# Shaping a nanobody against a DUF1036 protein

The target is a DUF1036 domain-containing protein from Actinomycetes, and the sequence used here may be just one domain of it.

Target sequence: MGLYFQNSTSGTVWVAYAYSNSDCSSEGDPWSKKGWFQVAPSTEVKVRSGPVNGAKYFFFAENQDRSRSWSGEFTTQLPDRAFDWCWTTGSSDSRLLGMRKIIAPVTSIDHTINLT

The binder is a 125-residue nanobody, starting from this sequence: EVQLLESGGGLVQPGGSLRLSCAASGRTDSIRHMGWFRQAPGKGREFVATISWNTGTTYYGDSVKGRFTISRDNSKNTAYLQMNSLRAEDTAVYYCAALEGGSGSLRSPDTYDYWGQGTQVTVSS

Predicted structure:
């Protein structure tokens, strides 16, 4: 059970994702963001354990030299280091990057994002 | 847990074809990937092919790419390996493997949780 990222590309991809977190409500947004997960070619990484049925997530991913990214419309600050922050948290060393929304099917206890 | 049963091995001439099957039973709804490894005498298990159960994404070892095709039939909980243009160096015991969970390289035998008993493939004149 969980949320997985699979890398079908030929190069290493780095992933950050966002999940619902009521502990962040006092910061004005009940979401957390966490990264970075290294996903080598032909590798699968579980980023979150537990059932994901019908849950919403967000993610951003980029290859090693940042020549390619997997992005979306939901912007947030992401640093060039490991982090586990509330959505609204930022830093002077962050980039403003757009995350892509994911809705896991209600019928599945796990969900995989295949990075192609 | 999950039990894997291979079939379809045998003796074949160079240039010939074989189709291996791996039927899964038990708690098969937890399977995320199924694949094949092979082992020649005195060697470790070499990655052959794997398929993602939910997405259908396939991965192949360099030595078999273009000659072997992995497929699945989810209704029968079965993976198939179509082996074409067989060569003497393809002679090995072929093992079916299934991945239930965790993180790791899909090409590494250490990533897989369940293994079949193996089926012998012999390519000889």
């Amino acid at each position: 059970m969980g949320l997985y990222f699979q890398n079908s590309t030929s190069g290493t991809v780095w992933v950050a994702y966002a999940y619902s977190n009521s502990d962040c409500s006092s910061e004005g947004d009940p979401w957390s963001k966490k990264g970075w997960f290294q996903v080598a070619p032909s590798t699968e990484v579980k980023v979150r354990s537990g059932p994901v049925n019908g849950a919403k997530y967000f993610f951003f991913a980029e290859n090693q030299d940042r020549s390619r990214s997997w992005s979306g419309e939901f912007t947030t600050q992401l640093p060039d280091r490991a982090f586990d922050w509330c959505w609204t948290t930022g830093s002077s060393d962050s980039r403003l990057l757009g995350m892509r929304k994911i809705i896991a099917p209600v019928t599945s206890i796990d969900h995989t994002i295949n990075l192609t | 847990e999950v039990q894997l049963l291979e079939s379809g091995g045998g003796l074949v001439q160079p240039g010939g074809s074989l189709r291996l099957s791996c039927a899964a039973s038990g708690r098969t709804d937890s399977i995320r990937h199924m694949g094949w490894f092979r082992q020649a005498p005195g060697k470790g298990r070499e990655f052959v092919a794997t398929i993602s159960w939910n997405t259908g994404t396939t991965y192949y070892g360099d030595s078999v790419k273009g000659r072997f095709t992995i497929s699945r039939d989810n209704s029968k909980n079965t993976a198939y390996l179509q082996m074409n243009s067989l060569r003497a160096e393809d002679t090995a015991v072929y093992y079916c493997a299934a991945l239930e969970g965790g993180s790791g390289s899909l090409r590494s035998p250490d990533t897989y949780d369940y293994w079949g008993q193996g089926t012998q493939v012999t390519v000889s004149s």

The site lies mostly on the target's strands, taking in Y4, Q6, N7, the stretch from S42 to K46, D110, T112 and N114, plus the loop residue S8. The nanobody reaches it with its three binding loops, CDR1, CDR2 and CDR3. Numbering is sequential along each chain and follows no antibody scheme.

Every structure and outcome below is a computational prediction, with nothing measured. Each mutant is built on the best design so far, the parent sequence, and compared with it. Mutations are always in the binder.

## 1. N54R

Problem: What does N54R, a longer, positive side chain in CDR2, do?

Solution: Predicted affinity rises, and the mutation is kept. The asparagine only grazes the target's D110, whereas arginine packs against it and forms a salt bridge. Reach and opposite charge probably explain the gain. The binder's T55 also settles against target T112.

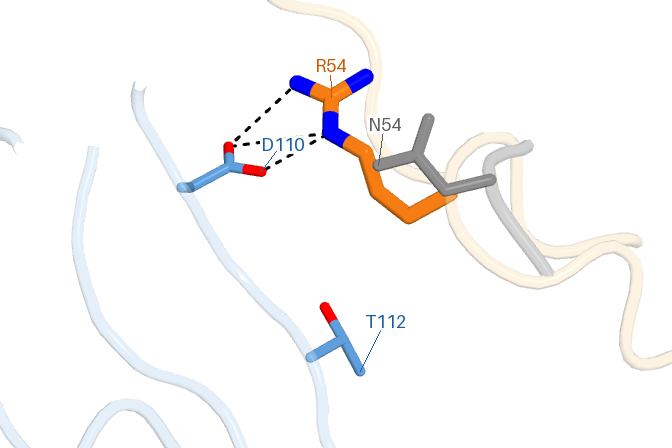
N54R is shown with the old side chain in gray, the new one in orange, and target residues D110 and T112 in blue. Only one of the repeated predictions is pictured each time, with dashes for its possible hydrogen bonds; the text goes by what most predictions agree on, which may be fewer bonds.

## 2. L99W

Problem: How does the large ring of L99W fare in CDR3?

Solution: It is predicted to be harmless but no better, so the parent sequence stays. Tryptophan packs on target E44, which leucine hardly reaches, and the binder's G102 backbone gains hydrogen bonds to E44 and K46. Losses may offset this: binder H33 lets go of target Q6, and binder T55 of target T112.

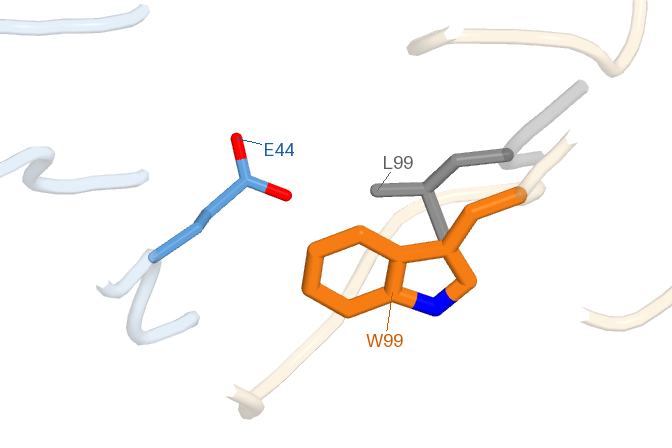
L99W is shown with target E44.

## 3. W53L

Problem: What happens when W53L shrinks a CDR2 side chain?

Solution: Computed binding goes up, and W53L is carried forward. Neither residue contacts the target steadily, so the effect seems indirect. The binder's Y59 and L106 now pack on target Q6, while its R32 loses bonds to D110 and T112 and its S52 a bond to Q6. This trade does not clearly explain the gain.

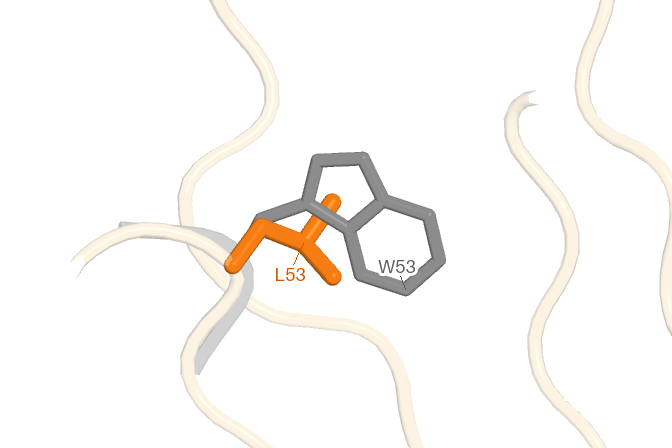
W53L is shown with no target residue close enough to draw.

## 4. T57A

Problem: What follows from removing a CDR2 hydroxyl with T57A?

Solution: The mutation is predicted to be helpful and joins the parent sequence. Threonine's hydrogen bond to target N114 disappears, and alanine only brushes the surface. However, the binder's T55 now hydrogen-bonds to Q6 and packs on Q6 and N114, as its Y59 and L106 withdraw from Q6. The smaller residue may let its neighbor fit better.

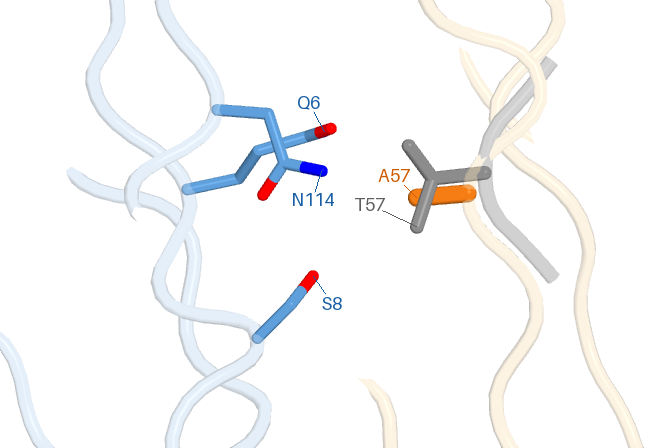
T57A is shown with target Q6, S8 and N114.

## 5. T55L

Problem: Does T55L, a swap from polar to hydrophobic in CDR2, help or hurt?

Solution: Predicted affinity falls sharply, and threonine stays. It hydrogen-bonds to target Q6 and packs on Q6, T112 and N114, while leucine keeps only the N114 packing. This polar patch appears to suit a compact side chain with a hydroxyl.

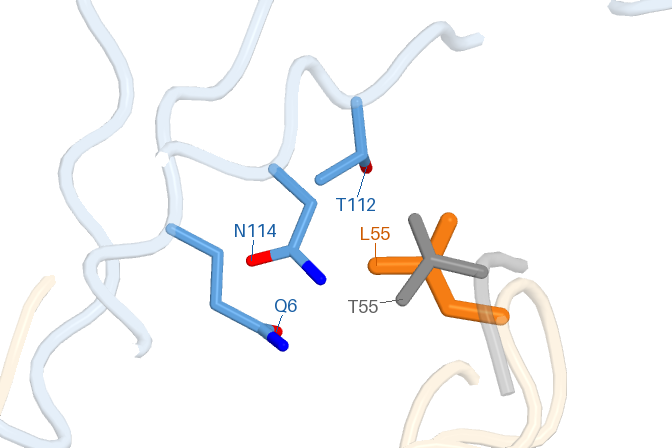
T55L is shown with target Q6, T112 and N114.

## 6. R107K

Problem: What does R107K, which keeps the positive charge, do in CDR3?

Solution: Computed binding is about level, so the parent sequence is unchanged. Lysine packs on target S42 as arginine does, but without the hydrogen bond. That bond seems to contribute little.

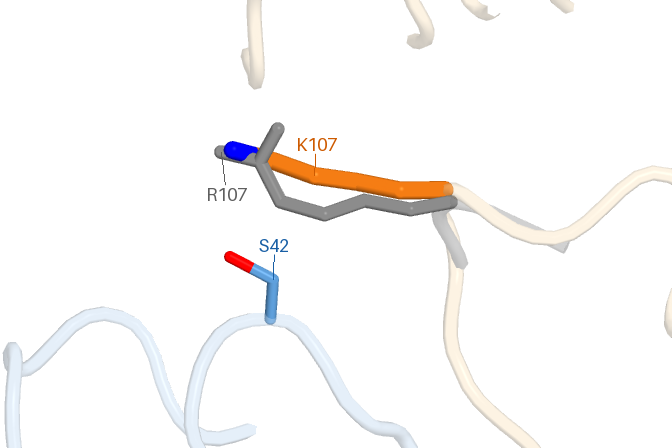
R107K is shown with target S42.

## 7. S52N

Problem: How does CDR2 respond to the larger polar side chain of S52N?

Solution: The mutation is expected to hurt badly and is dropped. Asparagine makes a hydrogen bond to target Q6, which serine scarcely touches in this parent sequence. But the binder's T55 loses its hold on Q6 and N114. The extra bulk probably crowds out a more useful neighbor.

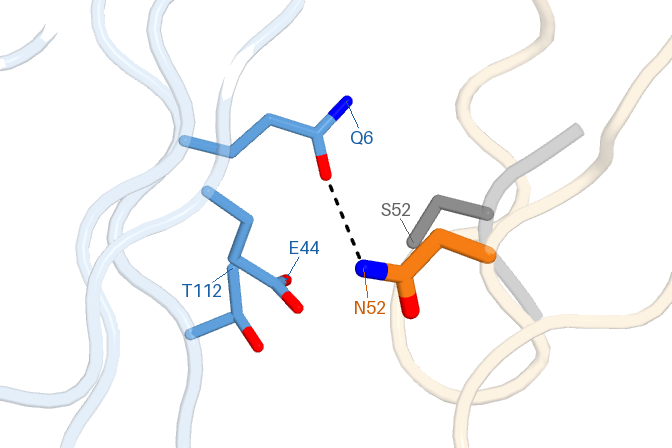
S52N is shown with target Q6, E44 and T112.

## 8. G104Y

Problem: What comes of giving a CDR3 glycine an aromatic side chain with G104Y?

Solution: Predicted affinity decreases steeply, so glycine remains. The backbone hydrogen bond to target E44 survives, but the ring adds no steady contact, and binder L106 stops packing on E44. These changes hardly account for so large a drop. The loop may need glycine's flexibility to lie along the target strand.

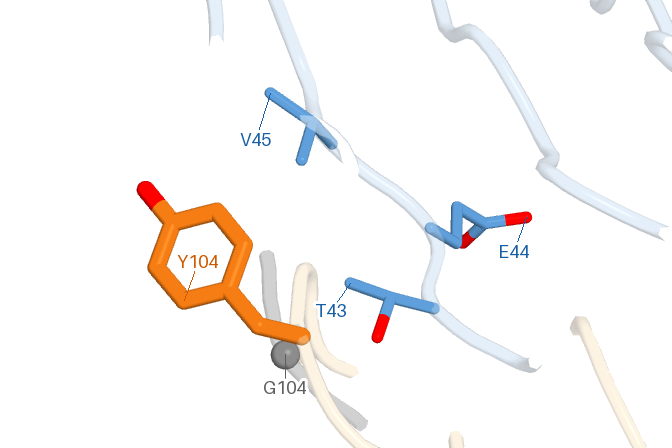
G104Y is shown with target T43, E44 and V45.

## 9. L106I

Problem: What is the effect of L106I, which moves a branch point in a CDR3 side chain?

Solution: Computed binding goes down, and leucine is retained. Isoleucine keeps the backbone bond to target S42 and the packing on S42 and E44, but misses T43. Binder S103 also comes off target V45. Branching next to the backbone may fit this stretch less well.

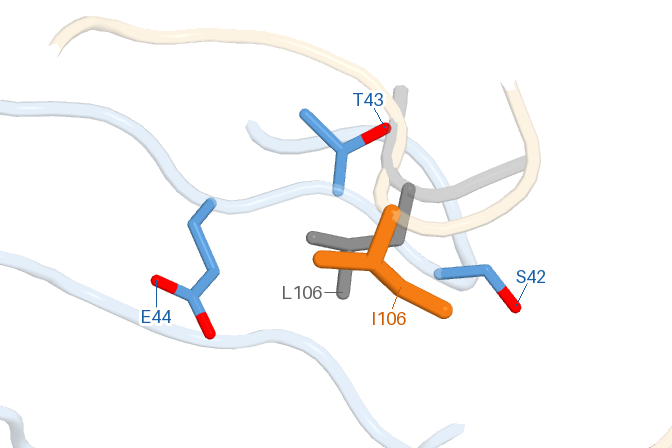
L106I is shown with target S42, T43 and E44.

## 10. S103K

Problem: How does a long, positive side chain fare in CDR3 with S103K?

Solution: It is predicted to be very harmful and is set aside. Serine packs on target V45 and hydrogen-bonds to the K46 backbone, whereas lysine makes no steady contact. The binder's G104 also loses its backbone bond to E44. A short polar residue seems better able to hold the loop against the strand.

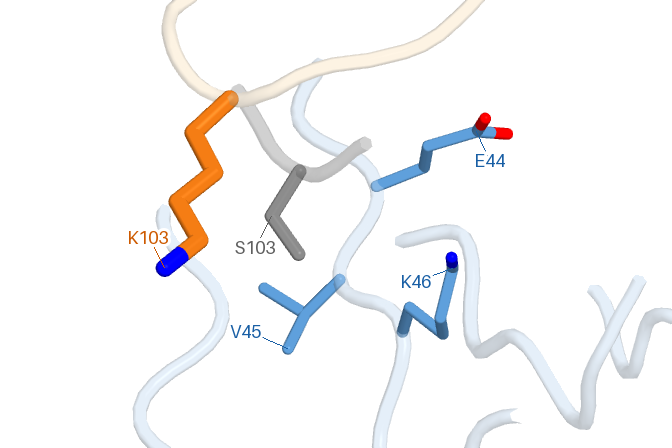
S103K is shown with target E44, V45 and K46.

## 11. L99W, S103N, S105N and D113N

Problem: What do L99W, S103N, S105N and D113N, all in CDR3, do together?

Solution: Predicted affinity increases, and all four enter the parent sequence. W99 packs on target E44, and N103 keeps the bond to the K46 backbone while giving up V45. N105 barely meets the target, and N113 has no steady contact. Elsewhere, binder R32 regains its bonds to D110 and T112 and binder H33 packs on E44, though L106 leaves T43 and E44. No single mutation can take the credit, and L99W alone was neutral earlier.

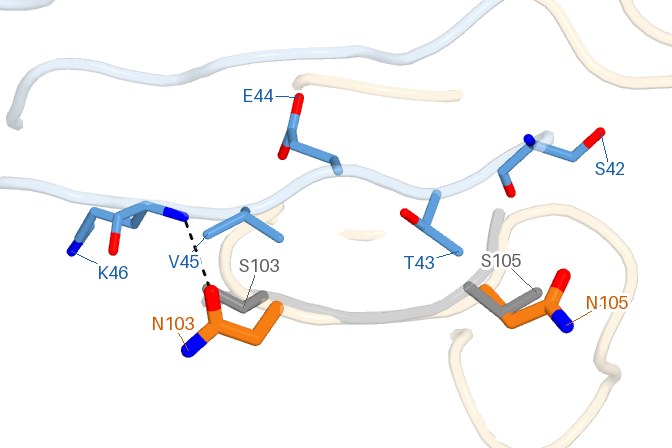
S103N and S105N are shown with target residues S42 through K46.

## 12. G101L, G102F, N103R and R107Q

Problem: What happens when CDR3 takes on G101L, G102F, N103R and R107Q?

Solution: Computed binding drops a long way, and none is kept. The nanobody adopts a different pose. Positions 102 and 103 lose their bonds to target E44 and K46, with F102 lying against S71, G72 and E73 instead. Q107 leaves target S42 for L96, and L101 has no steady contact. Added bulk plausibly disrupts the strand pairing, though the blame cannot be divided.

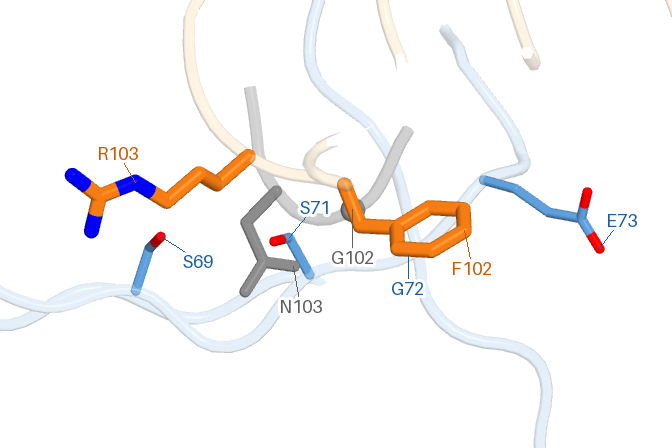
G102F and N103R are shown with target S69, S71, G72 and E73, with the old binder laid onto the new pose.

## 13. R54S, W99Y, E100V and S108E

Problem: How does R54S in CDR2 combine with W99Y, E100V and S108E in CDR3?

Solution: The set is expected to hurt severely and is discarded. S54 trades the salt bridge with target D110 for a hydrogen bond to T112. Y99 hardly reaches target E44, and binder G102 loses its bonds to E44 and K46. Positions 100 and 108 have no steady contact before or after. Weakening both loops at once is a likely cause.

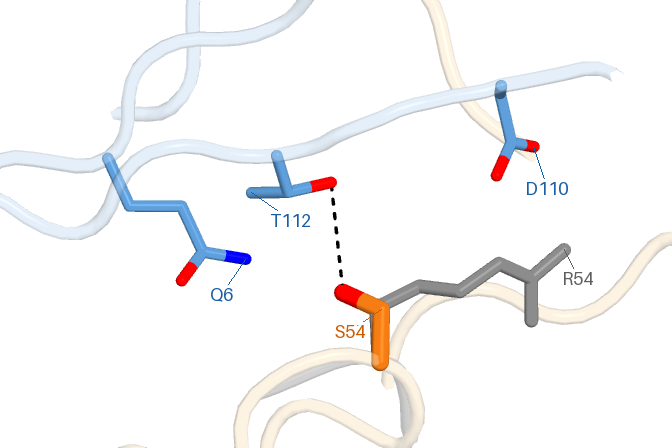
R54S is shown with target Q6, D110 and T112.

## 14. R107Y

Problem: What does an aromatic ring do in CDR3 with R107Y?

Solution: Predicted affinity falls, so arginine stays. Tyrosine packs on target S42 without a hydrogen bond, and binder G102 loses its backbone bond to K46. Lysine also lacked the S42 bond at no apparent cost, which suggests that positive charge or flexibility matters more here.

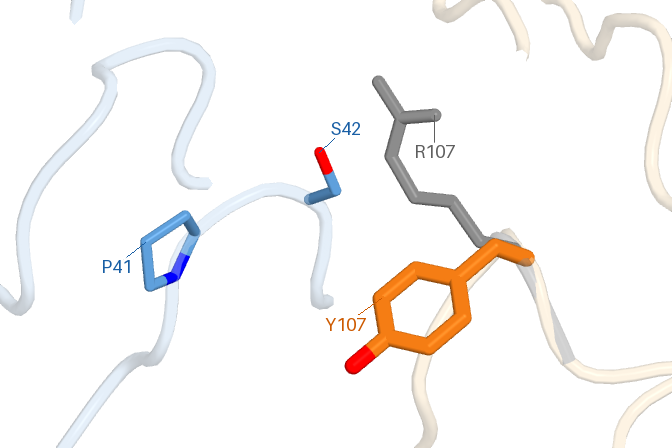
R107Y is shown with target P41 and S42.

## 15. R32K, S52L, N103S and L106P

Problem: What results from changing all three loops with R32K, S52L, N103S and L106P?

Solution: Predicted affinity decreases greatly, and the parent sequence stands. The pose shifts. K32 touches target E44 but lacks arginine's salt bridges, and L52 replaces serine's current hydrogen bond to Q6 with packing. S103 loses the bond to K46. Proline has no backbone NH to donate, and P106 loses the backbone bond to S42. Any of these could contribute.

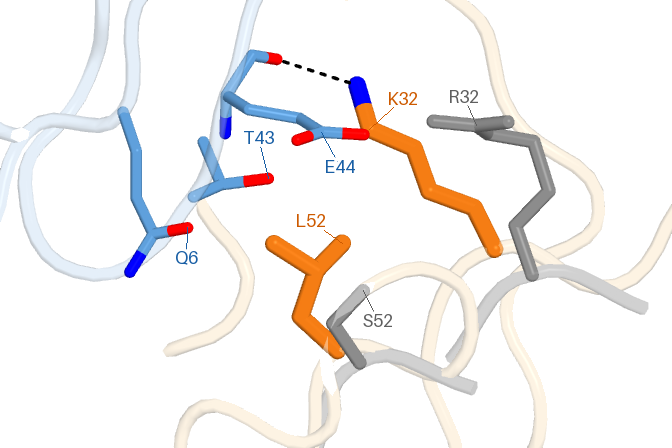
R32K and S52L are shown with target Q6, T43 and E44, with the old binder laid onto the new pose.

## 16. T55I, Y59S, G104A and L106G

Problem: How do T55I and Y59S in CDR2 fare alongside G104A and L106G in CDR3?

Solution: Together they are predicted to be harmful and are left behind. The pose shifts here too. I55 packs on target Q6 without a hydrogen bond, and S59 bonds to S42 but leaves S8. A104 loses the backbone bond to E44, while G106 pairs with P41 instead of S42. CDR3 seems to slip along the strand, though no one mutation can be blamed.

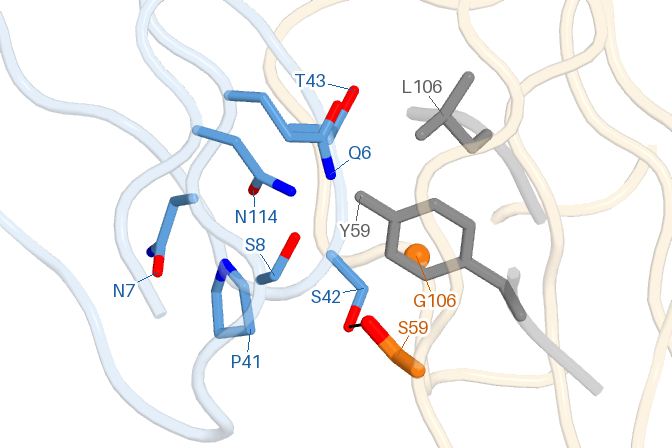
Y59S and L106G are shown with target Q6, N7, S8, P41, S42, T43 and N114.

## 17. R32H

Problem: What does the shorter, mostly neutral side chain of R32H do in CDR1?

Solution: Predicted affinity holds roughly steady, and the parent sequence keeps arginine. Histidine packs on target Y4 and D110, giving up the salt bridges to E44 and D110 and the hydrogen bond to T112. Those bonds appear dispensable, perhaps because the ring's packing compensates.

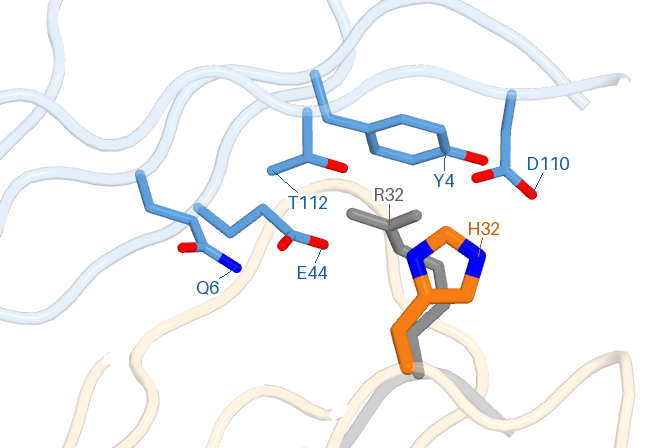
R32H is shown with target Y4, Q6, E44, D110 and T112.

## 18. S52V

Problem: How does the small, branched side chain of S52V suit CDR2?

Solution: Computed binding goes down sharply, so serine remains. Valine packs on target Q6 but cannot hydrogen-bond to it, and binder T55 again loses its bond to Q6 and its packing on N114. Since polar asparagine does similar damage, size is the likelier problem.

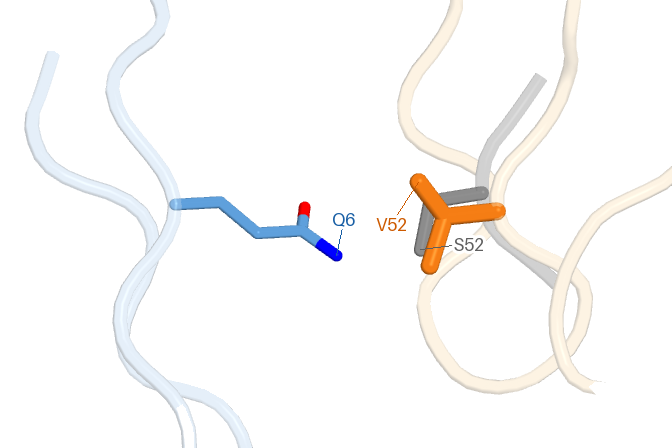
S52V is shown with target Q6.

## The resulting design

The best design is mutant 11, which carries W53L, N54R, T57A, L99W, S103N, S105N and D113N. Its predicted affinity is far above that of the start, and its interface is modelled with confidence.

Final sequence: EVQLLESGGGLVQPGGSLRLSCAASGRTDSIRHMGWFRQAPGKGREFVATISLRTGATYYGDSVKGRFTISRDNSKNTAYLQMNSLRAEDTAVYYCAAWEGGNGNLRSPDTYNYWGQGTQVTVSS

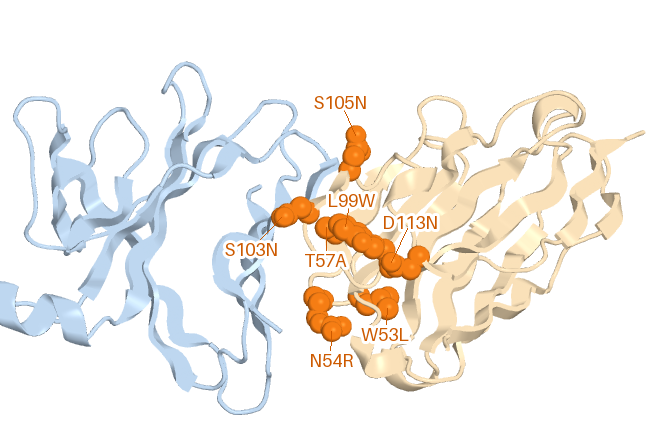
The final complex is shown with the target in pale blue, the binder in pale orange, and side chains that differ from the start as orange spheres.

## What this target wants

The predictions favor a CDR3 that pairs its backbone with the target strand from S42 to K46, through the binder's G102, G104 and L106. Position 103 suits a short polar residue, serine or asparagine, and position 107 a long positive one. W99 packs on target E44, although it brings no predicted gain alone.

In CDR2, they favor R54 opposite target D110, and the small hydroxyl residues S52 and T55 around target Q6. Leucine at 53 and alanine at 57 are preferred to the larger originals, and Y59 rests on target S8 and S42. In CDR1, either arginine or histidine at 32 covers target Y4, while H33 bonds to E44.

The changes to avoid, as predicted, are anything larger than serine at 52, leucine at 55, lysine at 103, bulk at 104, isoleucine at 106 and tyrosine at 107. Above all, the models favor leaving room for T55 and keeping CDR3 close against the target strand.